Reading a Mixed Surface: A Minibinder Against an Acyl Dehydratase

The target is an acyl dehydratase from Solirubrobacterales, and the sequence used may be one domain of it. The site poses a mixed chemical problem. A strand offers its backbone for pairing and carries acidic side chains, a greasy hollow lined by tryptophans lies beside it, and a run of valines ends near basic loops. A binder must satisfy all three at once. Nothing here was tested at the bench: every structure and every effect on binding is a structure prediction model's output.

Target sequence: MADASHIGLEIDRFSFPVEAGKLREWAVAVGGQDVETVPLTFAAVASHHRDQAAMVAALDLDIRRVVVGSVDWEYRAPVRVGDTLTGARVVTGVRTNDRGMTFITIETALRRADGEVAIVQTDTVIELP

Starting design, a 63-residue minibinder: MKVRRFRIDLETGTITSLLSESDRREAAAFLRLLRREAKAHGFAPRSIDRVDQALASLGEGAR

Co-folded model of the target and the binder:
Amino acid sequence: MADASHIGLEIDRFSFPVEAGKLREWAVAVGGQDVETVPLTFAAVASHHRDQAAMVAALDLDIRRVVVGSVDWEYRAPVRVGDTLTGARVVTGVRTNDRGMTFITIETALRRADGEVAIVQTDTVIELP
Amino acid sequence: MKVRRFRIDLETGTITSLLSESDRREAAAFLRLLRREAKAHGFAPRSIDRVDQALASLGEGAR
Repeated sequence: MADASHIGLEIDRFSFPVEAGKLREWAVAVGGQDVETVPLTFAAVASHHRDQAAMVAALDLDIRRVVVGSVDWEYRAPVRVGDTLTGARVVTGVRTNDRGMTFITIETALRRADGEVAIVQTDTVIELP
Repeated sequence: MKVRRFRIDLETGTITSLLSESDRREAAAFLRLLRREAKAHGFAPRSIDRVDQALASLGEGAR
């Protein structure tokens, strides 16, 4: 079970190369007409290919009680085909409400090679009692 | 450069920044991906139910 001692925990780090083929696959899936434009949710595809078992193990979750609460993307700088972003997932918040539901906030920063954070994804994951 | 935000809140059923048909389609595609991943990993049934509700609110059929 996640608790306040997990705040600041780095779940993992990864590299996310922005490849033309992968971008095209996602653009088709979202029904886009312009395969050269990076869709707003493309970064989520890269993050969701990460092994969810790492999160479950790091936070001692019972996956059968896990619900996704929210996802937020903040786009701070452009990302282009050929870029390789470095990502890090960090727990930034843990709280439990009066019903015993535990809300876990996870921030993923996707950083360009020049050091600039291009995309910040913030997830809220909920473990039910 | 403009900072853009896009948020999907499954607890309230709110999808913020749906300003265009393209944004709506992207939200739906993400929700379908999320649904698939939640089923594959055995997440709580409430997670699937909330995703299906969000998809219905966008005029997209659940699958």

In the starting model, the binder's strand 1 pairs backbone to backbone with the target's strand from G69 to Y75. Binder R5 forms salt bridges with the target's D72 and E74. Helix 2 lies over W26, V30, T41 and V45, and helix 3 meets V67 and L128. Each round below alters the working design, meaning the best one so far.

Round 1. The swap is R25E, on helix 2. Effect on predicted affinity: detrimental. Binder R25 only grazes the target's V30 and G31, and the model finds no placement for E25 that it trusts. The swap reverses a charge, but contacts this slight do not explain the loss. The working design stays as it was.

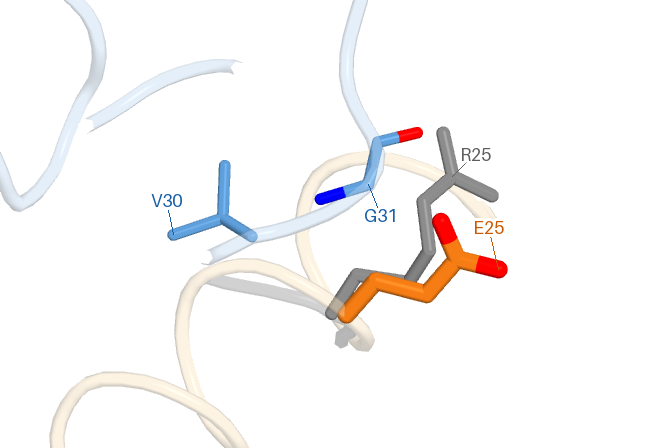
Close-up of R25E beside the target's V30 and G31, with the old side chain gray, the new one orange and the target's residues blue. Each close-up shows one of several predicted models, with close polar atoms joined by dashes; the text counts only contacts that most of the models share.

Round 2. Note re G42F, in the loop after helix 2: it is predicted to weaken affinity for the target. Glycine here lightly meets the target's I63 and R64, and the phenylalanine variant is not placed with confidence. A likely reason is bulk, since a large ring replaces a residue with no side chain. The swap is dropped.

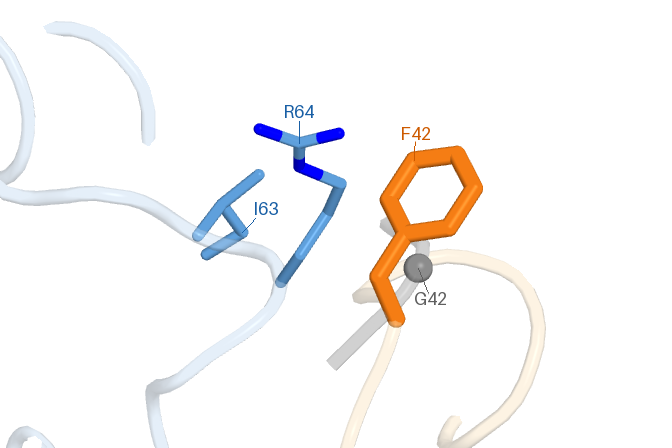
Close-up of G42F beside the target's I63 and R64.

Round 3. Three swaps arrive together: F6Y on strand 1, E11I in the loop after it and R46Y on helix 3. I'd call the set a loser for binding the target, by prediction. F6 lies against T41 and W73 and pairs through its backbone with W73; E11 meets I126; R46 covers V67 and L128. With the variant's pose uncertain, none of the three can be singled out. The working design is unchanged.

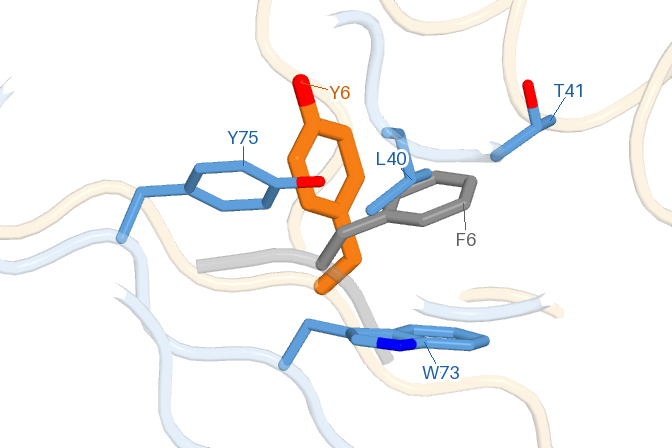
Close-up of F6Y with the target's L40, T41, W73 and Y75.

Round 4. The swaps are L10F, in the loop after strand 1, and H41E, near the end of helix 2. As long as both are included, the binder is predicted to outbind the working design. L10 touches V68 and pairs through its backbone with G69; F10 keeps both and spreads over G69 and S70. At 41, a contact with Q52 thins to a light brush with Q52 and I63. The broader aromatic surface at 10 probably helps, though H41E came with it. Both swaps are carried forward.

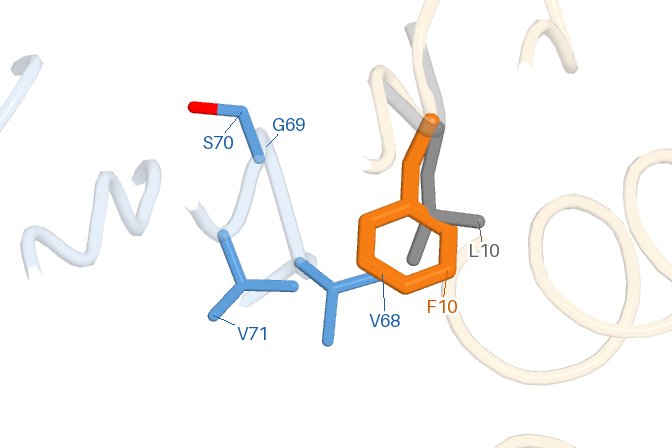
Close-up of L10F with the target's V68, G69, S70 and V71.

Round 5. The swaps are F6Y, on strand 1, and E26M, on helix 2. With them, the binder may well bind the target less avidly, the model suggests. Y6 keeps L40 and the backbone pairing with W73 but loses its side-chain contacts with T41 and W73. E26 hydrogen-bonds to the backbone of L40 and T41; M26 keeps only V30 and P39. Methionine's side chain cannot replace those hydrogen bonds, a plausible cost, but F6Y may share the blame. Neither swap is kept.

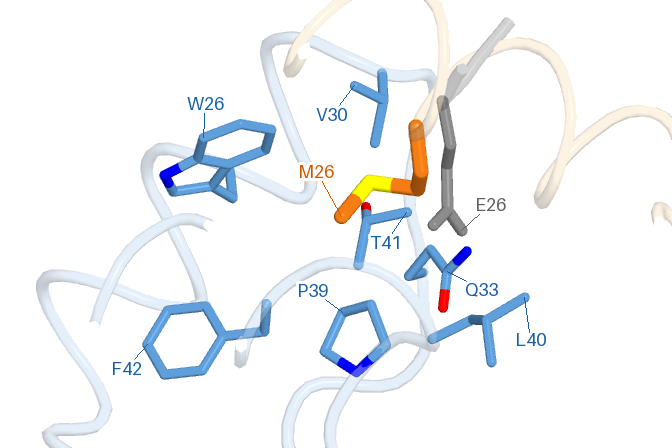
Close-up of E26M with the target's V30, P39, L40 and T41.

Round 6. The swaps are E37K, on helix 2, and A44P, in the loop before helix 3. For this binder, the pair is predicted to hinder binding. Position 37 lightly meets H48 before and after. A44 rests on R65 and pairs through its backbone with V66; P44 leans on R64 and V66 but loses that pairing, and S47 loses its hydrogen bond to V66's backbone. Proline's limited backbone hydrogen bonding may be the cause, though E37K is not cleared. The working design stands.

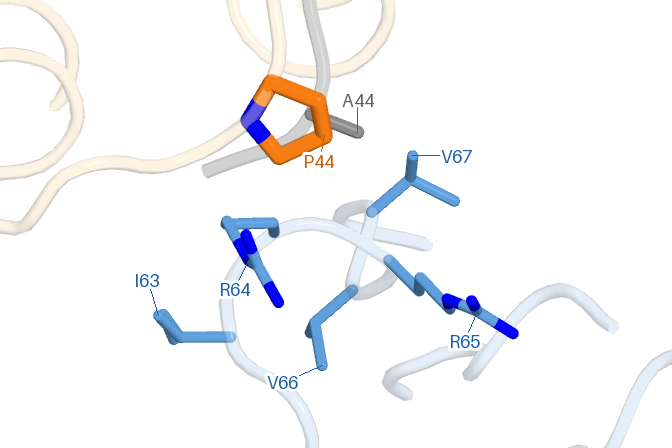
Close-up of A44P with the target's I63, R64, R65, V66 and V67.

Round 7. Four swaps come together: F6I on strand 1, A28R on helix 2, F43Y in the following loop and R46E on helix 3. Effect on predicted affinity: beneficial. I6 keeps L40, W73 and the backbone pairing, giving up T41. Y43 stays on I63 and V66 and adds a hydrogen bond to Q52. E46 still meets V67, while position 28 has no steady contact either way. The new hydrogen bond may contribute, but the gain belongs to the set. All four are carried forward.

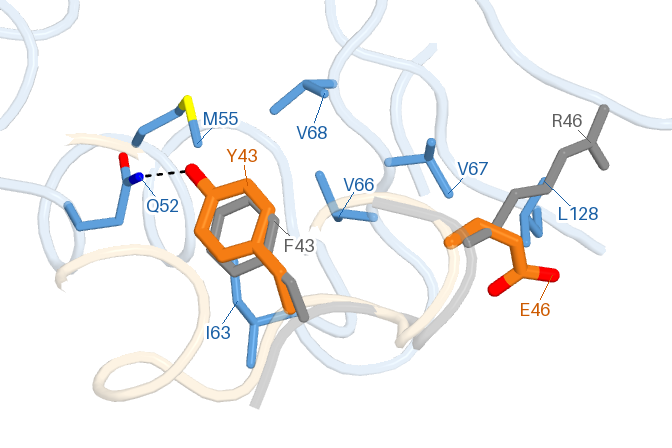
Close-up of F43Y and R46E with the target's Q52, I63, V66, V67 and L128.

Round 8. The swaps are R4K on strand 1, R25E and E37Q on helix 2, and R50E on helix 3. Note re this set: it is predicted to weaken affinity for the target by a wide margin. R4 touches L40 and pairs through its backbone with Y75. R25 now hydrogen-bonds to V30's backbone, and R50 to V68's; E37 has no steady contact. The variant has no trusted pose. Reversing the charge on two hydrogen-bonding arginines is a likely problem, but the swaps are not separated. None is kept.

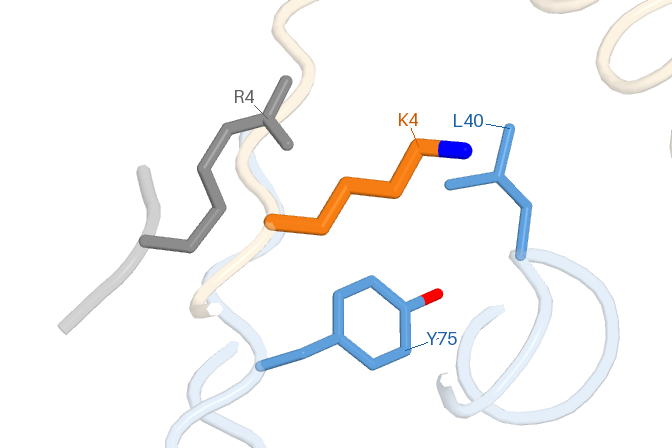
Close-up of R4K with the target's L40 and Y75.

Round 9. The swaps are R7W on strand 1, F10M in the loop after it, and F30L and L34T on helix 2. I'd call the set a heavy loser for binding the target, as modelled. R7 lies along D72, F10 spans V68 to V71, F30 covers V45, V71 and W73, and L34 meets V68. The new side chains have no dependable placement. Losing two aromatic rings may hurt on so greasy a surface, yet no swap is isolated. The working design holds.

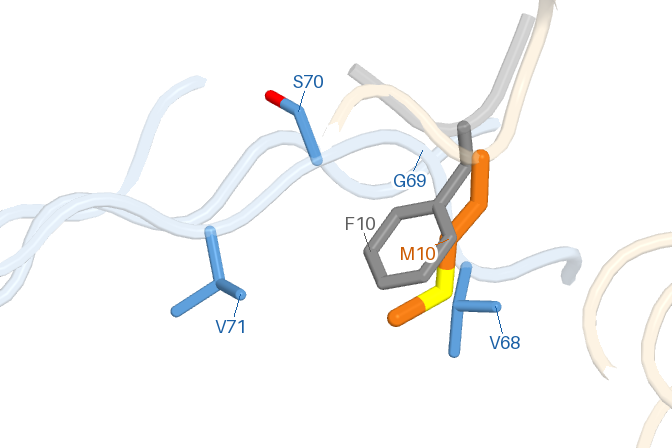
Close-up of F10M with the target's V68, G69, S70 and V71.

Round 10. The swaps are K2P and V3R, in the leading loop, I8V on strand 1 and L33F on helix 2. As long as they are included, the binder is predicted to outbind the working design. P2 loses a faint touch on Y75. R3 gains a salt bridge with E74, despite the like charge of R76 nearby. V8 keeps its backbone pairing with V71 but not its side-chain contacts. L33 only skims W26 and V45, whereas F33 lies firmly against W26, A44, V45 and H48. That added nonpolar contact probably helps, with credit shared. All four go forward.

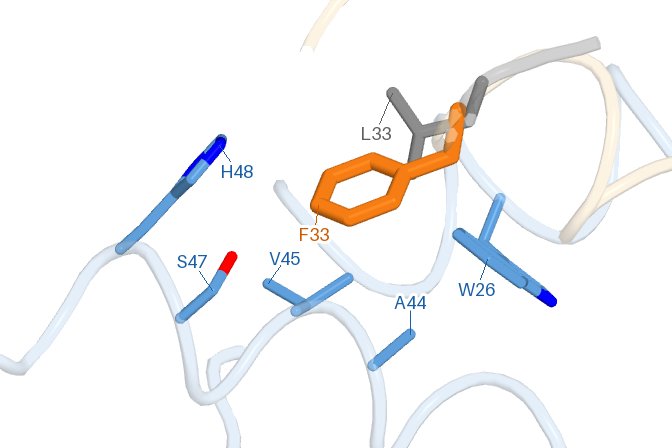
Close-up of L33F with the target's W26, A44, V45, S47 and H48.

Round 11. The swaps are A29L, on helix 2, and S47D, on helix 3. With them, the binder may well bind the target far less avidly, by the model's estimate. A29 sits against W26, and S47 hydrogen-bonds to V68's backbone. The variant's pose cannot be trusted. Leucine may be too bulky beside W26, but S47D could equally be responsible. Both are dropped.

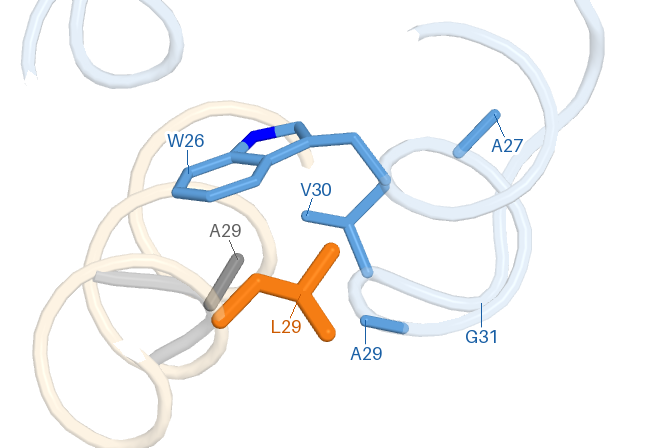
Close-up of A29L, laid onto the earlier design's pose, with the target's W26, V30 and G31.

Round 12. The swaps are R3Q in the leading loop, F30I and E37R on helix 2, and R63Y at the chain's end. For this binder, the set is predicted to hinder binding. Q3 merely brushes E74, Y75 and R76, without the salt bridge. I30 keeps T41, A44 and W73 but trades V71 for W26. R37 exchanges a hydrogen bond to H48 for bonds to S47, close to the like charge of the target's R50. Position 63 touches nothing steadily. The lost salt bridge is one plausible cost among several. The working design stays.

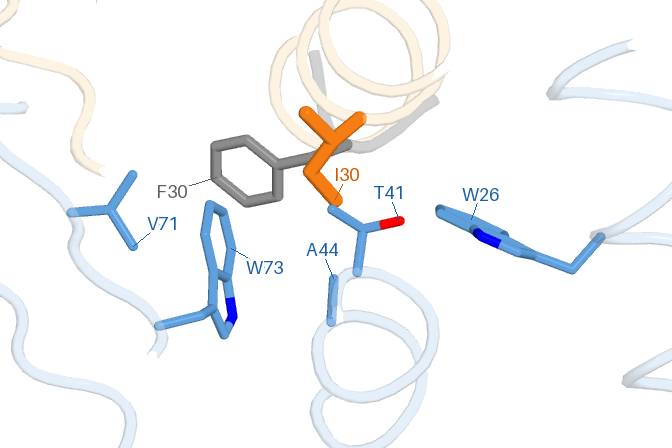
Close-up of F30I with the target's W26, T41, A44, V71 and W73.

Round 13. The swap is F33D alone, on helix 2. Effect on predicted affinity: strongly detrimental. F33 lies against W26, A44, V45 and H48; D33 keeps only W26. Y43 regains its hydrogen bond to Q52, which evidently does not compensate. A small, charged side chain is probably a poor stand-in for an aromatic ring on this largely nonpolar patch. F33 remains.

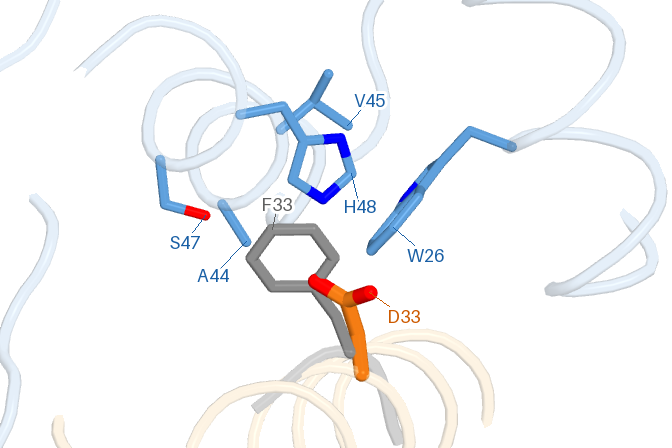
Close-up of F33D with the target's W26, A44, V45 and H48.

Round 14. Note re D9N, at the end of strand 1: it is predicted to leave affinity for the target about as it is. Both side chains lightly touch G69 and S70, so the negative charge seems to matter little here. The swap is not carried forward.

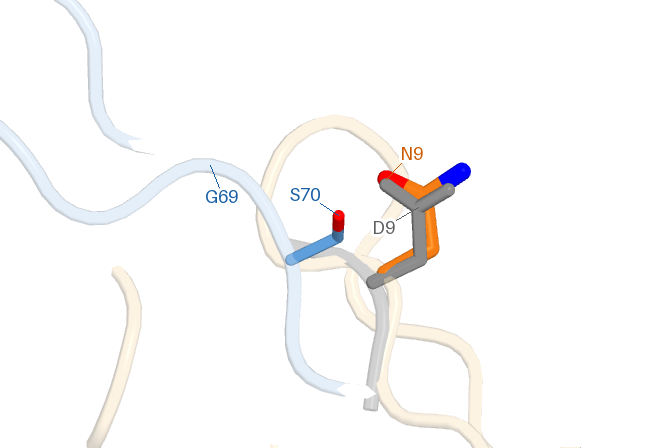
Close-up of D9N with the target's G69 and S70.

Round 15. The swap is T14D, on helix 1. I'd call it a winner for binding the target, by prediction. Neither side chain has steady contact with the target. Elsewhere E11 gains G69, while F30 loses T41 and S47 loses its bond to V68's backbone. These contacts do not explain the gain. D14 is carried forward.

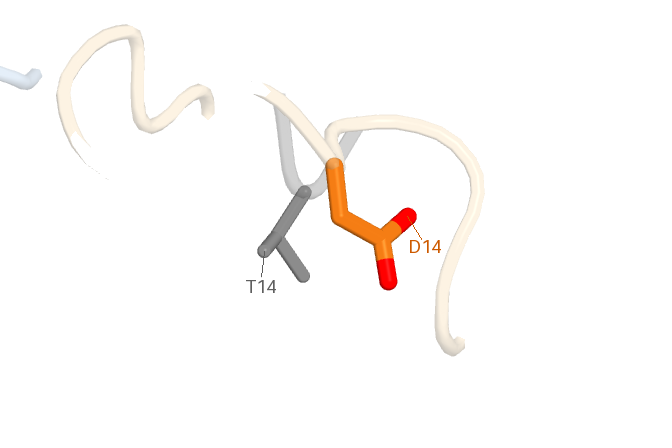
Close-up of T14D, with no target residue near enough to be drawn.

Round 16. The swaps are G13T on helix 1, L31A on helix 2 and A54Y on helix 3. As long as they are included, the binder is predicted to outbind the working design. None of these positions steadily touches the target, before or after. Elsewhere, R4 gains a hydrogen bond to V38's backbone and E26 one to T41, while R7 trades its salt bridge with D72 for a hydrogen bond to S70. Whether those shifts cause the gain is unclear. All three swaps go forward.

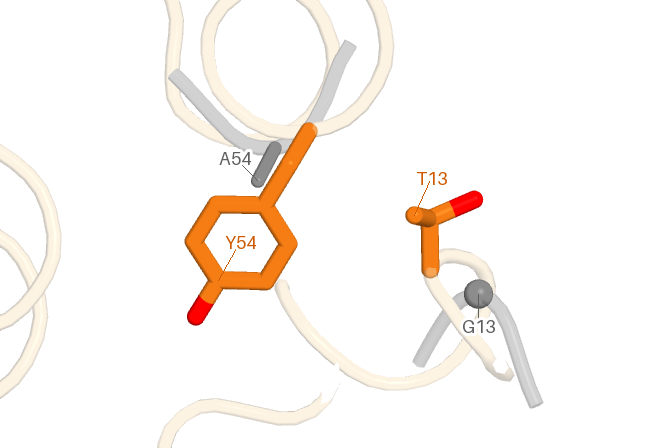
Close-up of G13T and A54Y, with no target residue near enough to be drawn.

Round 17. The swaps are M1P at the start of the chain, D9N on strand 1 and K39I on helix 2. With them, the binder may well bind the target much as before, the model indicates. Positions 1 and 39 have no steady contact, and N9 rests on S70 just as D9 does. R7 loses its hydrogen bond to S70, apparently without consequence. The working design is retained.

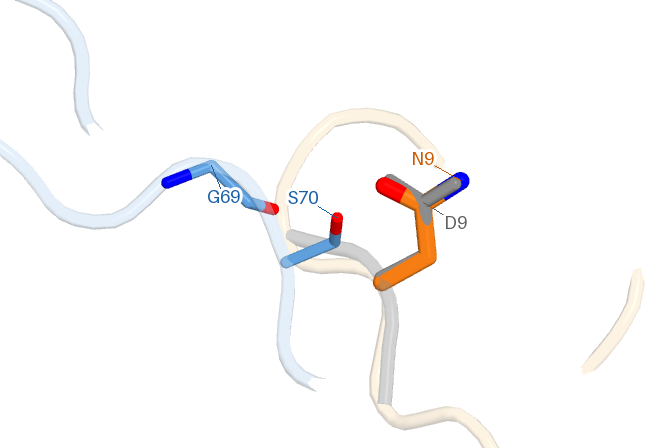
Close-up of D9N with the target's G69 and S70.

Round 18. The swaps are R4T on strand 1, F30Y on helix 2, and Y43E and A44E in the loop before helix 3. For this binder, the set is predicted to hinder binding severely. R4 hydrogen-bonds to V38's backbone and touches L40 and Y75; F30 covers T41, A44, V71 and W73; Y43 meets I63 and V68; A44 pairs through its backbone with I63 and V66. The variant gets no reliable pose. A charge at 43 probably suits I63 and V68 poorly, but blame cannot be divided. None is kept.

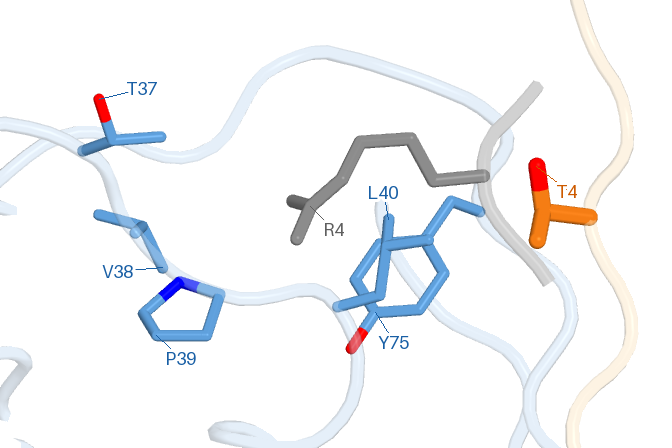
Close-up of R4T with the target's V38, L40 and Y75.

The overall best is therefore the design completed in Round 16, predicted to bind far better than the starting one.

Final design: MPRRRIRVDFETTDITSLLSESDRREARAFARFLRREAKAEGYAPESIDRVDQYLASLGEGAR

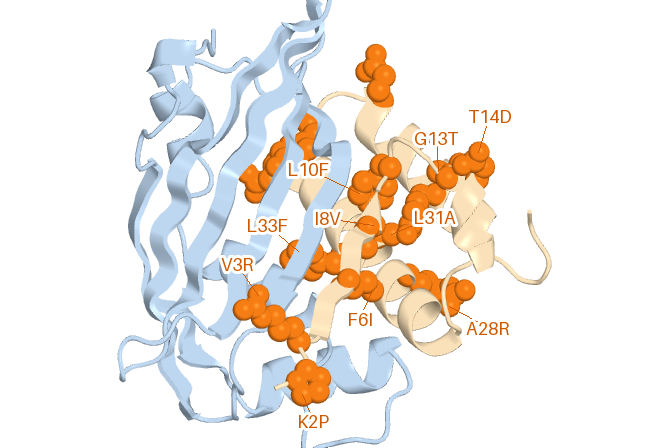
The whole final complex, with the target pale blue, the binder pale orange and the side chains that differ from the start shown as orange spheres.

What does this target want from a binder? The predictions favor a strand that pairs with the target's backbone from G69 to Y75, with arginines at 4, 5 and 7 near L40, D72 and S70. Position 6 works as phenylalanine or isoleucine; tyrosine fell short twice, always in company. Position 10 favors phenylalanine, which gained over leucine and lost to methionine only within mixed sets.

On helix 2, position 33 gives the clearest lesson: a nonpolar ring against W26, A44 and H48 is favored, and aspartate alone costs heavily. Phenylalanine at 30 looks worth keeping, since sets with leucine, isoleucine or tyrosine there all did worse. R25 should not become glutamate, E26 appears useful for its hydrogen bonds around L40 and T41, and A29 is best left small, though the evidence on 26 and 29 is shared with other swaps.

In the next loop, the predictions favor glycine at 42, an aromatic at 43 and alanine at 44, whose backbone pairs with I63 and V66. On helix 3, S47 and R50 reach the valine backbone, and replacing either with an acid coincided with large losses. Position 9 tolerates asparagine. The gains from swaps at 13, 14, 31 and 54, away from the interface, are a reminder that contacts alone do not account for every predicted improvement.